Target, a HEPN domain-containing protein: MFDKEEFERWIAQASDTLNSARQDYSTKSYNWCCFKAQQAAEYAVKGLLKGLGVSAYGHSIVKLLRDLEIYGLSIQTLTSCAKTLDRHYVPARYPDAFTEGSPFEFYDDKTALEALSCAEKICDFCIANRKKYE

Starting nanobody (VHH), numbered sequentially along the chain: QWQLVESGGGLVQAGGSLRLSCTASGFDISNFLPGWYRQTAGNEREWVAFIFRLIGNLYADSVKGRFTISRDNAKNTVYLQMNSLKPEDTAVYYCAAEGLYSPDDELYWGQGTPVTVSS

Co-folded model of the target and the binder:
Amino acid sequence: MFDKEEFERWIAQASDTLNSARQDYSTKSYNWCCFKAQQAAEYAVKGLLKGLGVSAYGHSIVKLLRDLEIYGLSIQTLTSCAKTLDRHYVPARYPDAFTEGSPFEFYDDKTALEALSCAEKICDFCIANRKKYE
Amino acid sequence: QWQLVESGGGLVQAGGSLRLSCTASGFDISNFLPGWYRQTAGNEREWVAFIFRLIGNLYADSVKGRFTISRDNAKNTVYLQMNSLKPEDTAVYYCAAEGLYSPDDELYWGQGTPVTVSS
Repeated sequence: MFDKEEFERWIAQASDTLNSARQDYSTKSYNWCCFKAQQAAEYAVKGLLKGLGVSAYGHSIVKLLRDLEIYGLSIQTLTSCAKTLDRHYVPARYPDAFTEGSPFEFYDDKTALEALSCAEKICDFCIANRKKYE
Repeated sequence: QWQLVESGGGLVQAGGSLRLSCTASGFDISNFLPGWYRQTAGNEREWVAFIFRLIGNLYADSVKGRFTISRDNAKNTVYLQMNSLKPEDTAVYYCAAEGLYSPDDELYWGQGTPVTVSS
């Protein structure tokens, strides 16, 4: 019923992406850290959805978590983190989000640490709740 | 009833070592993301070290290679091993814990433990 192999593929990608985000933090690439944090959380939520056999499209963690809620998961405590990460999807990569300069000039270590913490919480939630739907 | 209690601070010579401890009571530290912060006189509290469950430990550049954060879940305790101490490490050190699923970024703070590093 639950597709364990598909879930594990996506969680492995989420974990690798989160480690890459951590390395970007260490090299002070804070905008990329935030983008990869968003990507890691997106992959983790998609992994849980795909394990349930549900189509998982788009990049919004908020929307993807709502799909999980249909399956009985309580996602209320993740909403603030999901919104925080979703805000990074475009501005972390594109100068158009700023009146001048480039994204790397406007991201700092505090923003990146928050993004890492949010991605950690969402990934951990997906790992912890997988058994509920086997 | 929930509290974090730091210990292990004090006066030490430059080049010395200290081990700070932070014991949680009223809750299980394994359900939290613990970290250490410090505050020098006249400055904002700054992040020092943090334990992540999935990506390992993260350190501020100013302490990387000299400080090691760890935890002992059986003792409900988080540690900060501080080696090769410098006068600029002089600060009040605070333990903090962020709940894994708590709403709206709530951090629990300890009372702080002073560390003074003499030249």

All structures and binding effects described here were predicted by computation, and none was measured.

## Trial 1: L54->F + Y101->L

In the starting binder, L54 of CDR2 packed against target L18, E120, C123 and I127 and made a backbone hydrogen bond to E120. Y101, in CDR3, hydrogen-bonded to target D124 and rested on F125.

With both mutations, predicted binding was weaker, so the starting design remained the parent, the best design so far on which each trial was built. The variant could not be placed reliably on the target. Added bulk at 54 or loss of the tyrosine hydroxyl could have been responsible.

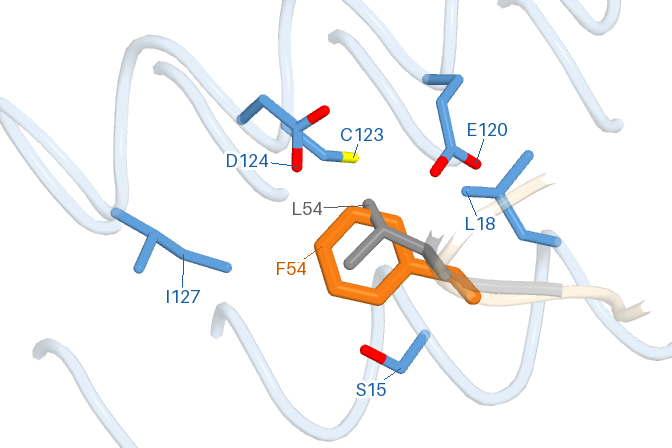
L54->F beside target L18, E120, C123 and I127, with the old side chain in gray, the new one in orange and target residues in blue. Each close-up shows one of several predicted models, with close polar atoms joined by dashes; only those that persist from model to model count as bonds in the text.

## Trial 2: L54->T

Threonine replaced the CDR2 leucine that lay against target L18, E120, C123 and I127. Predicted affinity decreased, and the parent was kept. No dependable binding geometry emerged, but a short, polar side chain probably covered this largely nonpolar patch less well.

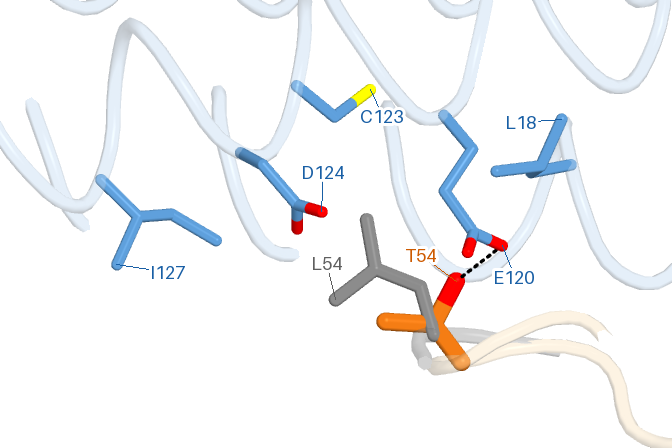
L54->T with target L18, E120, C123 and I127.

## Trial 3: L54->F

The same leucine, packed among the target's helices, became phenylalanine, this time with binder Y101 intact. The predicted effect was negative, so this mutation was unfavorable even alone and was dropped. Its contacts could not be assigned. Since phenylalanine is also hydrophobic, the likely problem was the size and shape of its rigid ring.

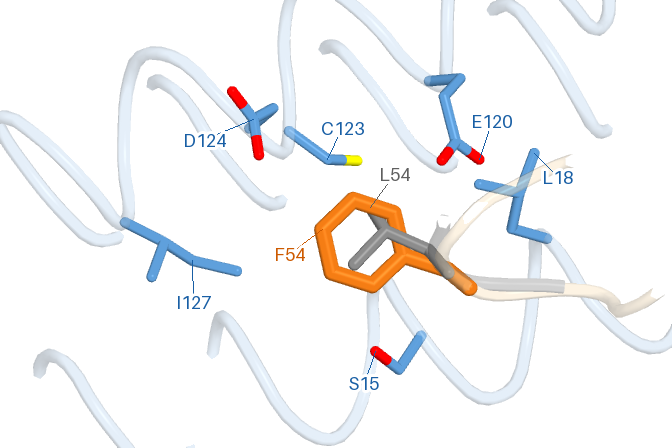
L54->F with target S15, L18, C123 and I127.

## Trial 4: F52->L + L58->D

Both positions belonged to CDR2. Binder F52 lay along a target helix at L113, L116, S117 and E120, while binder L58 touched target R22 and Y25.

The pair was predicted to be damaging and was not kept. The modelled complex was too uncertain to read. Leucine may have covered less of the helix, and aspartate may have made a poor partner for target Y25, despite the positive R22 nearby.

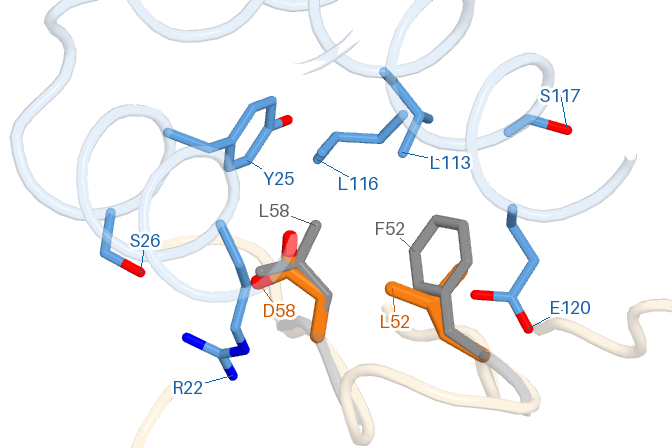
F52->L + L58->D overlaid on the parent's pose, with target R22, Y25, L113, L116, S117 and E120.

## Trial 5: F52->V

Valine took the place of the CDR2 ring that spanned target L113 to E120. Predicted binding was weaker, and the parent stood. There was no reliable pose to inspect, though a small branched side chain plausibly fell short of the surface the ring had reached.

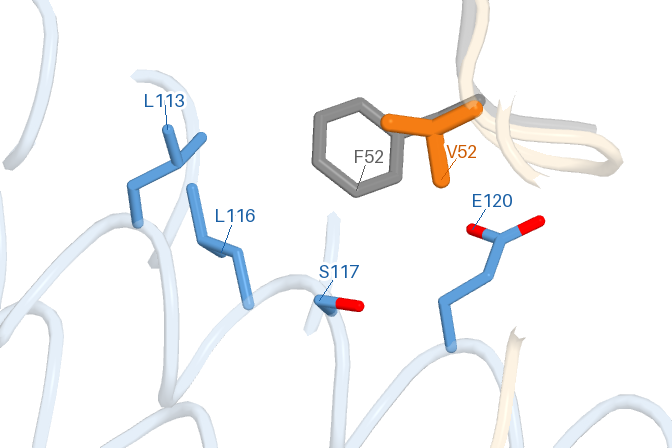
F52->V overlaid on the parent's pose, with target L113, L116, S117 and E120.

## Trial 6: L100->E

Binder L100, in CDR3, only grazed target K121 and D124. Changing it to glutamate decreased predicted affinity, so leucine stayed. The variant's position on the target was unresolved, and the slight original contacts did not explain the result. Repulsion from target D124 may have outweighed any attraction to K121.

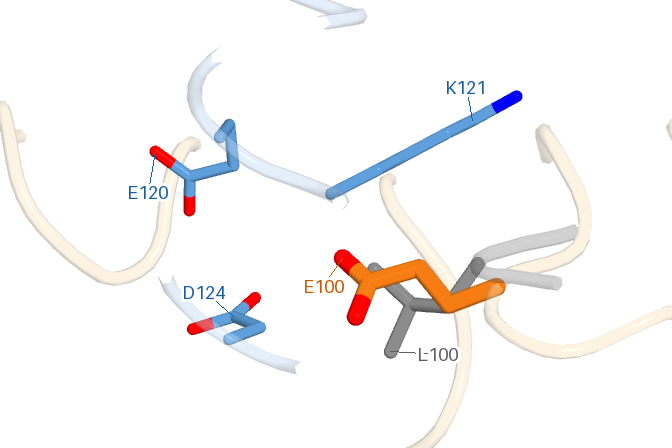
L100->E with target E120, K121 and D124.

## Trial 7: N57->Q + Y101->Q

N57 in CDR2 formed a backbone hydrogen bond with target R22, and Y101 in CDR3 engaged target D124 and F125. The two glutamines were predicted to be tolerated, with about the same binding, and the parent was retained.

Binder Q57 kept the backbone bond. Q101 only brushed target T77, D124 and F125, and binder L58 came away from target R22. The tyrosine's contacts therefore seemed dispensable, unless Q57 compensated for their loss.

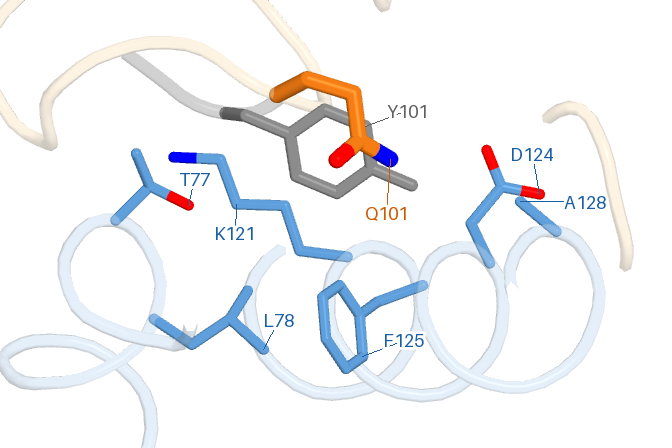
Y101->Q with target T77, D124 and F125.

## Trial 8: L33->I

In CDR1, the leucine resting on target E120 was exchanged for its isomer. Predicted affinity increased, and this variant became the parent.

I33 packed against target K121 instead. Binder L54 gained contact with target D124, and binder I55 added a backbone hydrogen bond to target E120. Packing was lost between binder F52 and target L116, and between I55 and target N19. Branching closer to the backbone may have let the neighboring CDR2 settle more favorably against the helix.

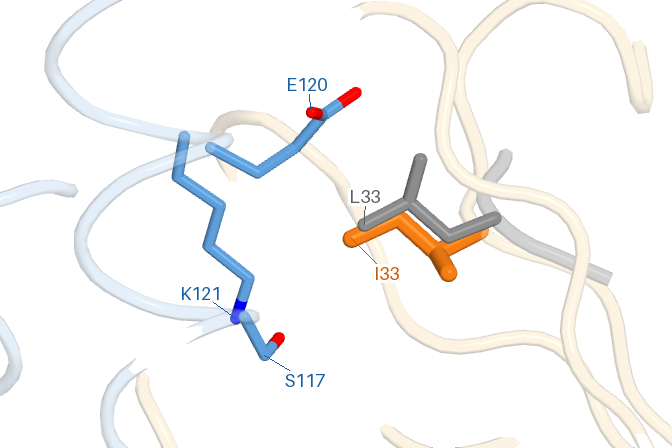
L33->I with target S117, E120 and K121.

## Trial 9: L54->R + Y101->M

In the new parent, binder L54 touched target L18, E120, C123, D124 and I127. Binder Y101 hydrogen-bonded to target D124, lay against D124 and F125, and had a backbone hydrogen bond to T77.

Predicted binding was far weaker, and neither mutation was carried forward. No trustworthy arrangement of the complex was found. A long, charged arginine in a mostly hydrophobic site was the likelier cause, given the tolerance of Q101 in trial 7, but methionine was not tested alone.

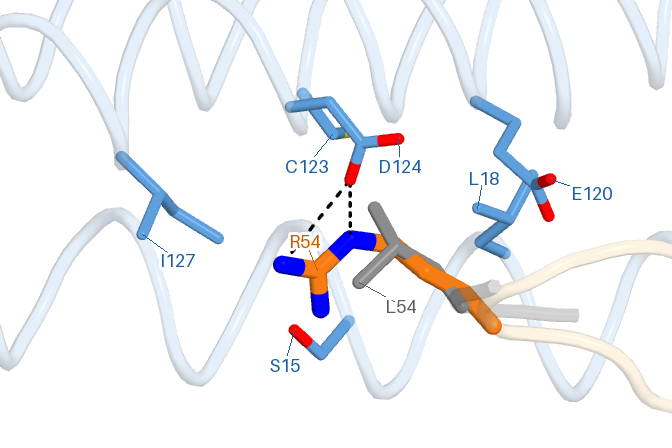
L54->R with target L18, E120, C123, D124 and I127.

## Trial 10: F50->Y + G99->A

F50 in CDR2 sat against target L113, and G99 in CDR3 had only marginal contact with target K121. The predicted effect of the pair was strongly positive, and both mutations entered the parent.

Y50 and A99 made much the same contacts as their predecessors. Elsewhere, binder P103 reached target T77, while binder L58 lost its packing with target R22. These small shifts did not account for so large a gain. Alanine may have stiffened CDR3, or the tyrosine hydroxyl may have suited a partly exposed position, but neither mutation could be credited separately.

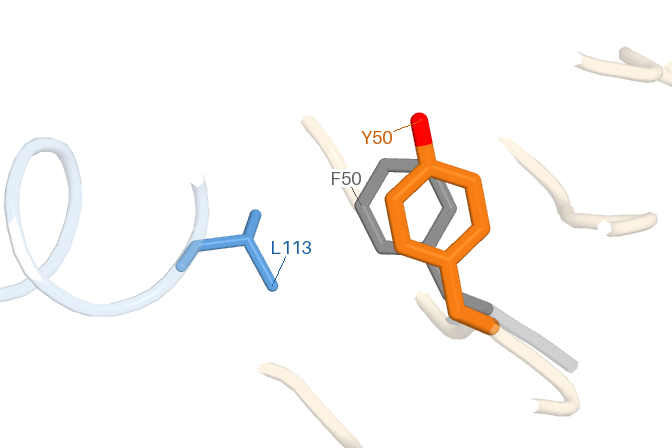
F50->Y with target L113.

## Trial 11: F52->N + L54->F

Binder F52 now lay on target S117 and E120, and binder L54 still occupied the patch around target L18, C123 and I127. Mutating both CDR2 residues sharply decreased predicted affinity, leaving the parent in place.

The variant had no well-defined binding mode. F54 had already been unfavorable alone, and replacing the ring at 52 with a small amide may have removed further packing.

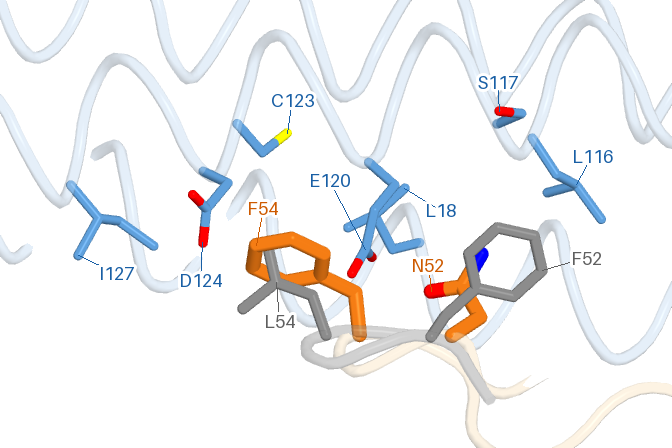
F52->N + L54->F overlaid on the parent's pose, with target L18, S117, E120, C123 and I127.

## Trial 12: E98->D

E98 in CDR3 hydrogen-bonded to target S117 and met target K121 through both packing and a salt bridge. Shortening it to aspartate left predicted binding essentially unchanged, and the parent kept glutamate.

D98 retained only the salt bridge. Binder I55 lost its backbone bond to target E120 but regained contact with N19, and binder L58 returned to target R22. The charge at 98 appeared to matter more than the length.

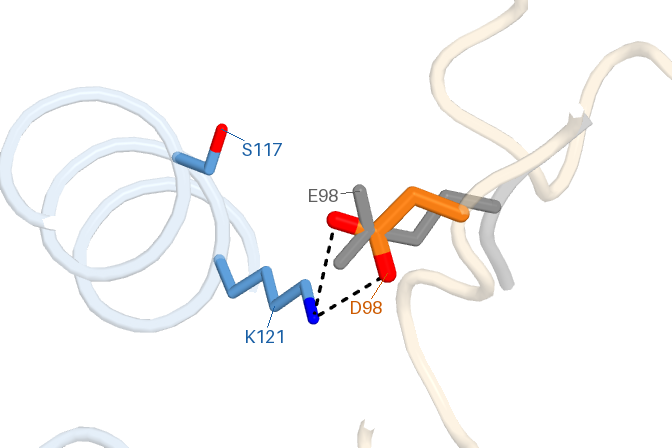
E98->D with target S117 and K121.

## Trial 13: E98->W

The same glutamate, partner to target S117 and K121, became tryptophan. This was predicted to be damaging and was discarded.

W98 packed against target C81, S117 and K121 but offered no salt bridge. Binder S102 gained a backbone bond to target K121 and binder L58 touched target R22, while binder I55 lost its backbone bond to target E120. That last loss had also occurred with the tolerated D98, so the missing charge or the added bulk was the more likely cost.

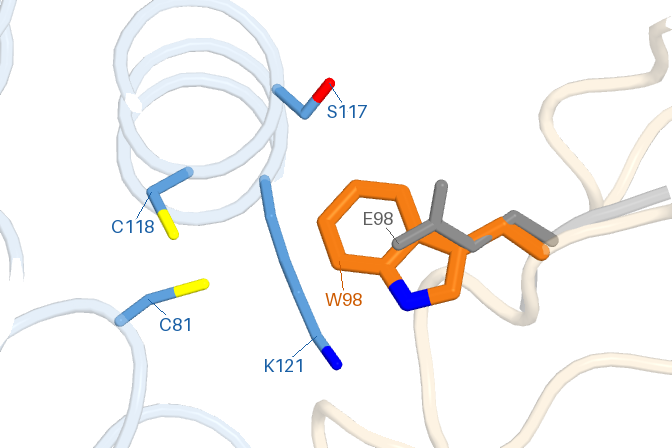
E98->W with target C81, S117 and K121.

## Trial 14: R53->G

R53 in CDR2 lay against target D124, formed a salt bridge with it, and made a backbone hydrogen bond to target E120. With glycine there, predicted binding was much weaker, and arginine was retained.

The model gave no credible placement for this variant. Glycine could not supply the charge pair, and its flexibility may also have loosened the loop that presented binder L54.

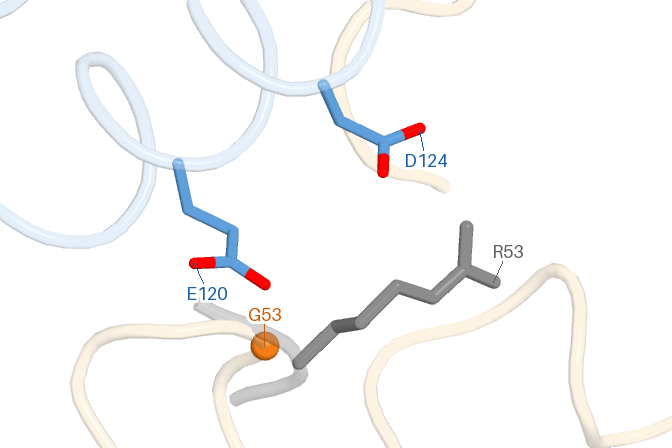
R53->G overlaid on the parent's pose, with target E120 and D124.

## Trial 15: F52->Y + D105->N

F52 in CDR2 rested on target S117 and E120, and D105 in CDR3 formed a salt bridge with target K121. Together the mutations were predicted to be advantageous, and both were kept.

Y52 preserved the ring's packing and added a hydrogen bond to target S117. N105 traded the salt bridge for hydrogen bonds to target S80 and K121. Binder E98 lost its bond to target S117, and binder I55 its backbone bond to target R22. The new polar contacts probably outweighed these losses, although the two mutations were not separated.

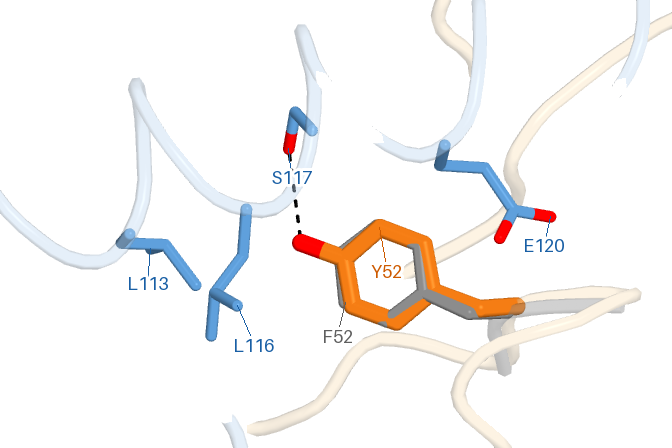
F52->Y with target L113, L116, S117 and E120.

## The resulting design

The trial 15 variant was the best overall, with far stronger predicted binding than the start. It carried L33->I + F50->Y + F52->Y + G99->A + D105->N.

Its sequence: QWQLVESGGGLVQAGGSLRLSCTASGFDISNFIPGWYRQTAGNEREWVAYIYRLIGNLYADSVKGRFTISRDNAKNTVYLQMNSLKPEDTAVYYCAAEALYSPDNELYWGQGTPVTVSS

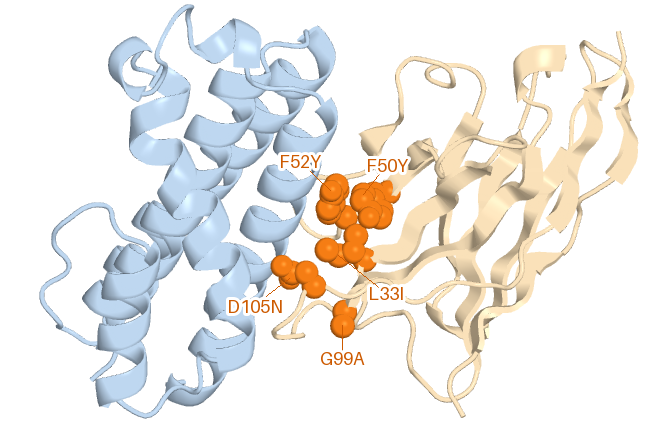
The final complex, with the target in pale blue, the binder in pale orange and side chains that differ from the start as orange spheres.

## What the predictions favored

The predictions favored an interface centered on CDR2. Binder position 54 did best with leucine against target L18, C123 and I127, and position 53 with arginine opposite target D124. Position 52 preferred an aromatic ring over target S117 and E120, where tyrosine could also hydrogen-bond. Near target K121, the binder was best served by isoleucine at 33 and an acidic side chain of either length at 98.

Binder Y50 with A99, and Y52 with N105, were favored as pairs. Framework W47 packed against target Y25 and L113, and framework D61 paired with target K28, but neither was varied.

The predictions argued against threonine or phenylalanine at binder position 54, valine at 52, glycine at 53, tryptophan at 98 and glutamate at 100. Arginine at 54, leucine or asparagine at 52 and aspartate at 58 were also suspect, though tested only in combination. Every predicted gain came from conservative mutations that left binder R53 and L54 in place.